Mutating a nanobody against a Mycolicibacterium iranicum protein

The target was an SMP-30/Gluconolactonase/LRE-like region domain-containing protein from Mycolicibacterium iranicum, possibly a single domain of it: MIVESPGAHFDAAAIYDGKLYANNQHDDNVSVFDLAAETELDPIVDDAFSFPHGVDVSPNGILAVTNYGTSTVVLRDLP

The starting binder was a 122-residue nanobody: DVQLVESGGGSVQAGGSLRLSCAASGRISSLDLVAWFRQAPGKEREFVVAILVRSGKTSYADSVKGRFTISVDNAKDTVYLQMNSLKPEDTAVYYCAAITEYDEYSLKYQYWGLGTQVTVSS

Here is the predicted structure of the unmutated complex.
Amino acid sequence: MIVESPGAHFDAAAIYDGKLYANNQHDDNVSVFDLAAETELDPIVDDAFSFPHGVDVSPNGILAVTNYGTSTVVLRDLP
Amino acid sequence: DVQLVESGGGSVQAGGSLRLSCAASGRISSLDLVAWFRQAPGKEREFVVAILVRSGKTSYADSVKGRFTISVDNAKDTVYLQMNSLKPEDTAVYYCAAITEYDEYSLKYQYWGLGTQVTVSS
Repeated sequence: MIVESPGAHFDAAAIYDGKLYANNQHDDNVSVFDLAAETELDPIVDDAFSFPHGVDVSPNGILAVTNYGTSTVVLRDLP
Repeated sequence: DVQLVESGGGSVQAGGSLRLSCAASGRISSLDLVAWFRQAPGKEREFVVAILVRSGKTSYADSVKGRFTISVDNAKDTVYLQMNSLKPEDTAVYYCAAITEYDEYSLKYQYWGLGTQVTVSS
């Protein structure tokens, strides 16, 4: 789901259910890390990501990613 | 360079409470993330909780959720772990750890305290 959201400001990272989600502007994805194991997990990839800047996760597990490349917010359900 | 010093450990009966402190030598707000880990003898180190220092967002291990609360005191450059309803299974050395800056390709806790012992008797 893609929502236009000019001026939206999220932190560069979010944590949810034992994981850290950090935007990766270089690869246009969201890096995912296990906070307990200090290990990288599979990144979250979406064709709509474009120069991602901010990430947030709702209490019910919805990832929001702001994209400077398109001035949009991409929403993804987390498993 | 940041040094972390844990304090507040001790012995309590089951059902009791303790508050641990993790004091940072520099400004706590310069850290991106602080976490508590614990390790009982003969067991692997276990994640307890993490907090994103600037936003206050937290993630707790299921085994402590509802009983433990992490908080940050920016004025004292200290992270607290309030531990309530303690159980013998919570007996461990508790360590705080910190990250000053995320790397989009790796997550490594860069600073660790020496630990504080918590003992919960039945």

Residues are numbered sequentially along each chain, not by an antibody scheme. The site centred on a hydrophobic patch of target strand and loop residues, A13, A14, I15, L20, F33, L35 and A36, with polar neighbours such as N24, D27 and E38. The binder covered it with CDR2, CDR3 and framework residues F37, R45 and F47. Nothing here was measured; every structure and outcome is a prediction.

1. Four binder mutations came together: L to N at position 33, K to R at 57, Y to L at 102 and D to N at 103. K57 had formed a salt bridge with target D56, Y102 had rested on target A13 and L20, and the others made only glancing contacts. The variant was predicted to be far less able to bind than its parent, the best design so far. It had no reliable pose, and the damage could not be assigned to any one mutation.

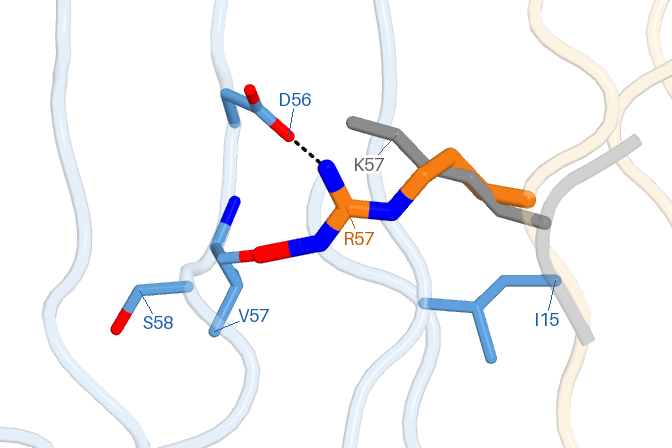
K to R at binder position 57 near target I15 and D56, with the old side chain gray, the new one orange and target residues blue. Dashes in these pictures mark polar contacts in a single prediction; only those that persist from model to model count as bonds in the text.

2. This design changed L to I at position 33, A to G at 50, S to I at 55 and Y to D at 102. L33 and A50 had grazed target I15 and L35, S55 had grazed D11, and Y102 had covered A13 and L20. The binder was expected to bind far less tightly and could not be placed with confidence. A carboxylate facing the hydrophobic patch was one plausible cause.

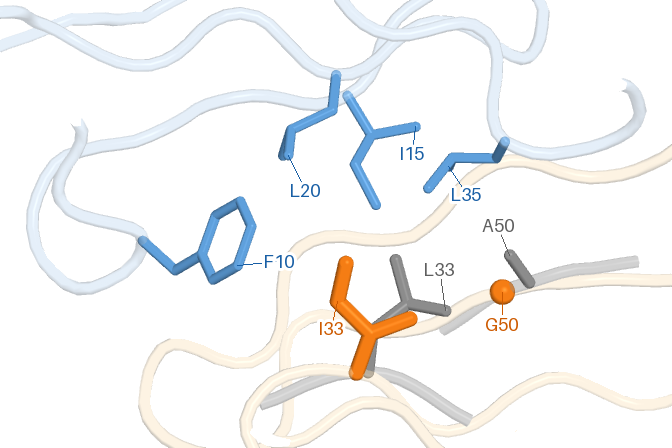
L to I at position 33 and A to G at 50, with target F10, I15, L20 and L35.

3. T to R at position 58 altered a CDR2 residue that only brushed target I15. The binder bearing it was modelled to stick about as well as the parent, which was kept. Arginine made the same marginal contact, suggesting that this side chain contributed little.

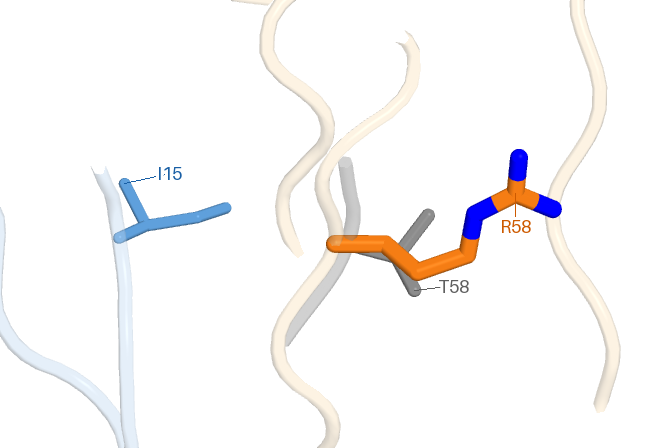
T to R at position 58, beside target I15.

4. K to G at position 57 was paired with L to F at 107. The lysine had bridged to target D56, and the leucine had lain against target L20, F33 and E38. Predicted binding was enhanced, and this design became the parent. F107 kept those contacts and added L35, while G57 lost the salt bridge and merely skimmed I15. The larger ring probably filled the patch better, although the glycine may also have contributed.

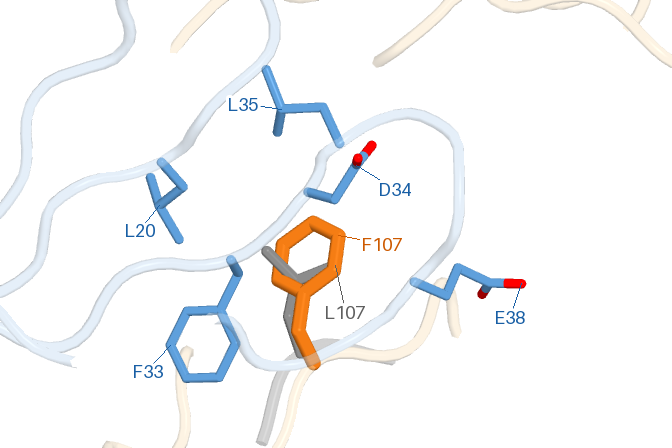
L to F at position 107, among target L20, F33, L35 and E38.

5. Next came L to Y at position 33 and S to Q at 59. L33 had sat at the edge of target I15, L20 and L35, while S59 lay against I15 and hydrogen-bonded to the backbone of D17 and G18. The modelled complex appeared far less stable than the parent's, with no dependable pose. Both side chains had grown, so crowding was a possible explanation.

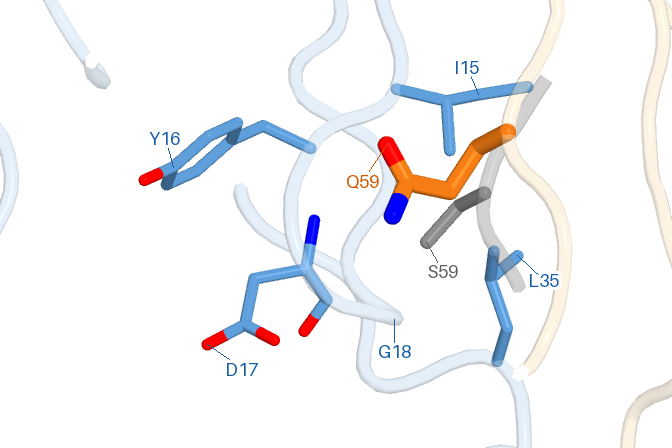
S to Q at position 59, with target I15, D17 and G18.

6. S to N at position 59 was combined with S to W at 106, replacing the serine bonded to target D17 and G18 and another that just reached F33. The variant was predicted to be less able to bind. N59 contacted I15, D17 and L35 and kept the G18 backbone bond but lost the one to D17; W106 remained peripheral. Serine may have fitted this loop better, though neither mutation was tested alone.

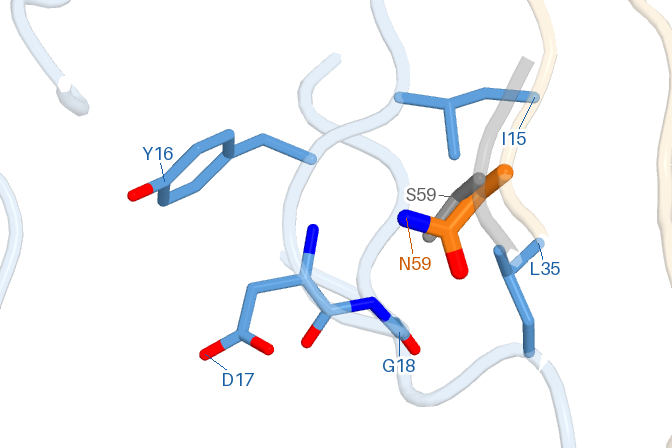
S to N at position 59, with target I15, D17, G18 and L35.

7. E to P at position 104 replaced a CDR3 residue that leaned on target N24 and hydrogen-bonded through its backbone to S31. The binder was expected to bind about as tightly as the parent, which stayed. Proline kept the S31 bond, while the N24 contact and the packing of binder Y109 on target L35 were lost. The glutamate side chain therefore seemed dispensable.

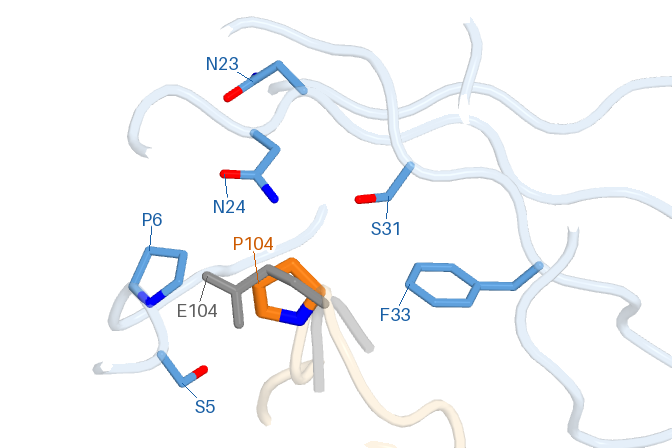
E to P at position 104, near target N24, S31 and F33.

8. This design introduced Y to R at both positions 102 and 109. Y102 had covered target A13 and L20, and Y109 had both packed against and hydrogen-bonded to L35 and E38. The binder was modelled to stick far worse than the parent, and no convincing pose emerged. Flexible, charged side chains were probably poor substitutes for rings on this largely nonpolar surface.

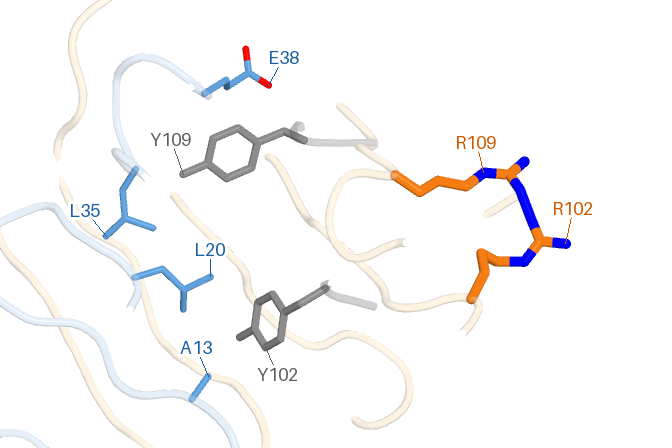
Y to R at positions 102 and 109, laid onto the parent's pose, with target A13, L20, L35 and E38.

9. The mutations were L to N at position 52, S to R at 55, F to L at 107 and Y to F at 109. L52 had rested on target A14 and I15, S55 now hydrogen-bonded to D11, and both rings engaged L35 and E38. Computed binding was greatly diminished, leaving no trustworthy pose. Reduced hydrophobic packing and the missing hydroxyls could each have mattered.

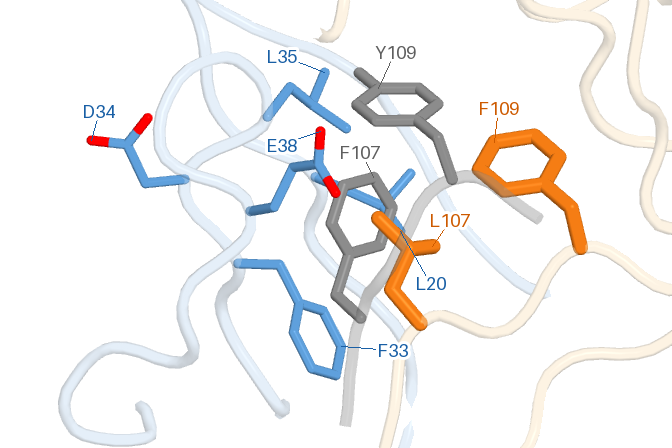
F to L at position 107 and Y to F at 109, with target L20, F33, L35 and E38.

10. S to R at position 59 accompanied Y to F at 109. Both old side chains had hydrogen-bonded to target backbone, S59 at D17 and G18 and Y109 at L35. The predicted complex appeared far less stable, and its arrangement was uncertain. Phenylalanine cannot make the tyrosine's hydroxyl bond, and arginine was probably too long for the serine's place, but their effects could not be separated.

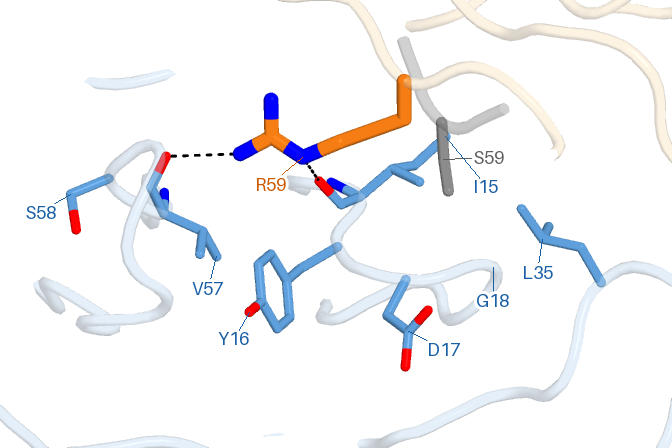
S to R at position 59, with target I15, D17 and G18.

11. G to L at position 57 came with Q to E at 110. G57 had only skimmed target I15, and Q110 had no persistent contact. The variant was predicted to be about as able to bind as the parent and was not carried forward. L57 settled against target A14, apparently for little gain, while E110 stayed out of the interface.

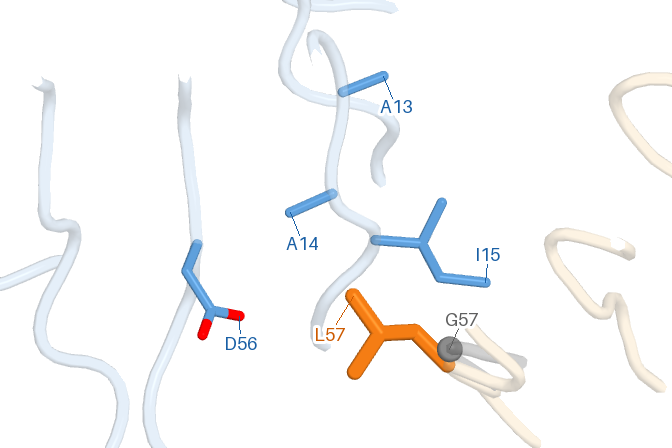
G to L at position 57, near target A13, A14, I15 and D56.

12. K to R at position 108 changed a residue that scarcely reached target E38. The binder was expected to bind about as tightly as before, so the parent was retained. Arginine kept the charge and the same faint contact, with no salt bridge, which probably explained the indifference.

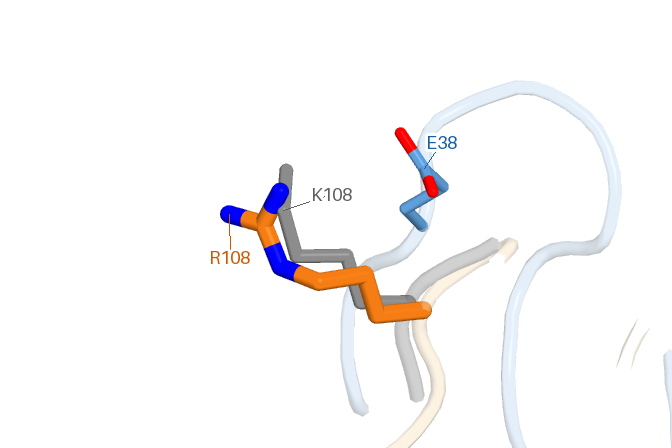
K to R at position 108, beside target E38.

13. This design combined L to V at position 52, D to V at 103, E to Y at 104 and Y to H at 105. L52 had contacted target A14 and I15, D103 had grazed F33, E104 had engaged N24 and S31, and Y105 had packed and hydrogen-bonded at N24 and D27. The binder was modelled to stick worse than the parent. V52 lost A14 and H105 only brushed E40, while the other contacts persisted, so positions 52 and 105 were the likelier causes.

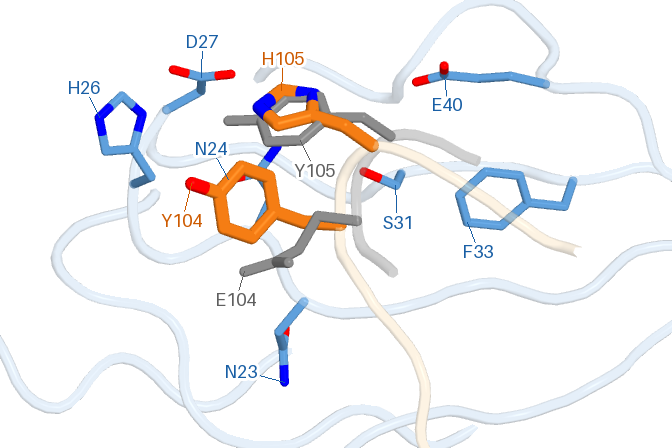
E to Y at position 104 and Y to H at 105, with target N24, D27, S31 and E40.

14. A to K at position 50 was joined by S to L at 55. A50 had lightly touched target I15 and L35, and S55 had hydrogen-bonded to D11. Predicted binding fell sharply, and the binder found no reliable placement. A long, charged lysine may not have fitted beside those hydrophobic residues, and leucine could not replace the serine's bond.

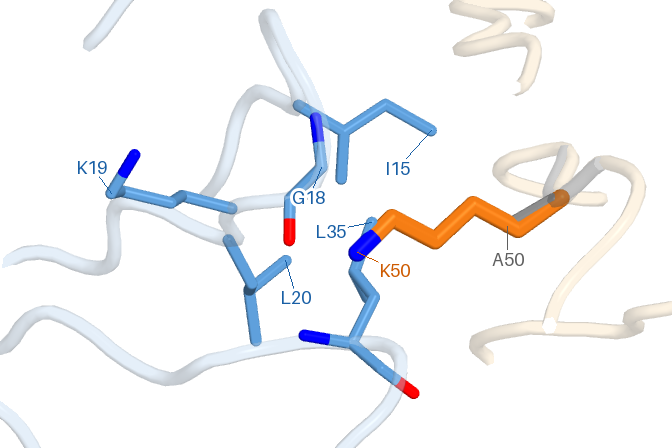
A to K at position 50, laid onto the parent's pose, with target I15, L20 and L35.

15. CDR3 received I to V at position 99, D to S at 103, E to P at 104 and K to R at 108. I99 had no lasting contact, D103 and K108 had grazed target F33 and E38 respectively, and E104 had engaged N24 and S31. The computed complex appeared more stable, making this the new parent. The mutated positions kept their contacts and binder Y105 lost its hold on target D27, so contacts did not explain the gain. The mutations at 104 and 108 had each been neutral alone, pointing to 99, 103 or the combination, perhaps through loop shape or less negative charge near an acidic target.

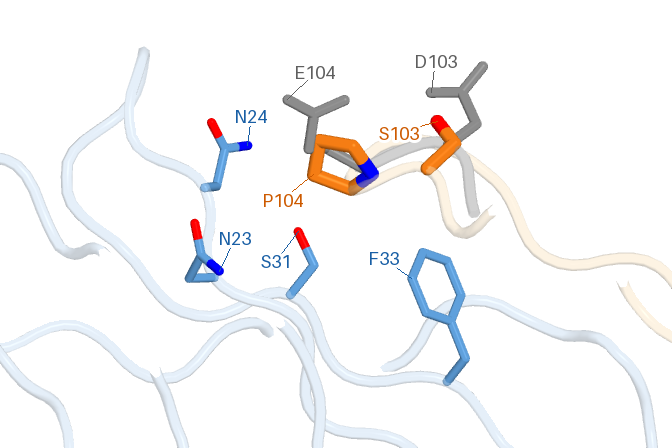
E to P at position 104 and D to S at 103, with target N23, N24, S31 and F33.

16. G to I at position 57 was paired with Y to F at 105. G57 had skimmed target I15, and Y105 had rested on N24. The variant was predicted to be less able to bind. I57 only brushed I15 and D56, while F105 shifted onto H26. Either the displaced ring or strain from a β-branched residue at 57, where leucine had been tolerated, might have been responsible.

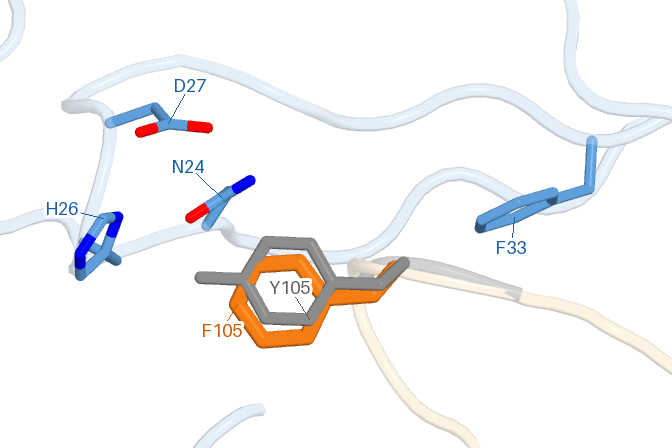
Y to F at position 105, with target N24, H26 and D27.

17. Y to I at position 102 replaced the ring lying on target A13 and L20. The binder was expected to bind more tightly than the parent, and the mutation was kept. I102 had the same partners, while binder Y105 came away from target N24. A compact, branched side chain presumably fitted this spot more snugly. Leucine here had come with three other mutations in design 1, so its own effect remained unknown.

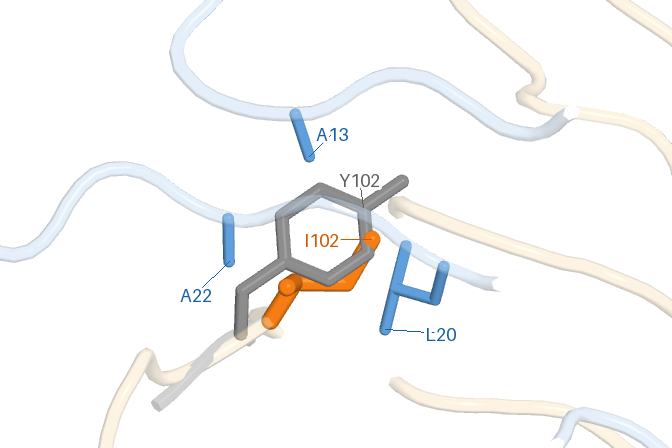
Y to I at position 102, with target A13, L20 and A22.

Design 17 was the best overall, with a confidently modelled interface and far better predicted binding than the start. It carried G57, V99, I102, S103, P104, F107 and R108: DVQLVESGGGSVQAGGSLRLSCAASGRISSLDLVAWFRQAPGKEREFVVAILVRSGGTSYADSVKGRFTISVDNAKDTVYLQMNSLKPEDTAVYYCAAVTEISPYSFRYQYWGLGTQVTVSS

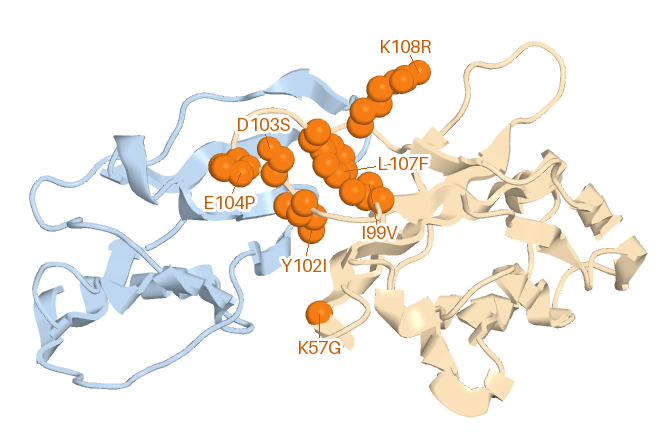
The whole final complex, with the target pale blue, the binder pale orange and side chains that differ from the start as orange spheres.

Taken together, the predictions favored a binder that covered the target's hydrophobic patch with well-fitted nonpolar side chains. That meant isoleucine at 102 on A13 and L20, the only gain traced to a single mutation, and phenylalanine at 107 across L20, F33, L35 and E38. Binder L52 covered target A14 and I15, and framework F37 and F47 met the target's loop at A36.

Around this core, they favored hydrogen bonds involving backbone: a small serine at 59 for target D17 and G18, tyrosine at 109 for L35 and E38, and the main chain of 104, where proline served, for S31. The salt bridge from binder position 57 was dispensable, and positions 58 and 108 tolerated arginine. The changes to avoid, all inferred from designs with several mutations, were charge at 50 or 102, a larger side chain at 59, a smaller or polar one at 52, and loss of the tyrosine at 109.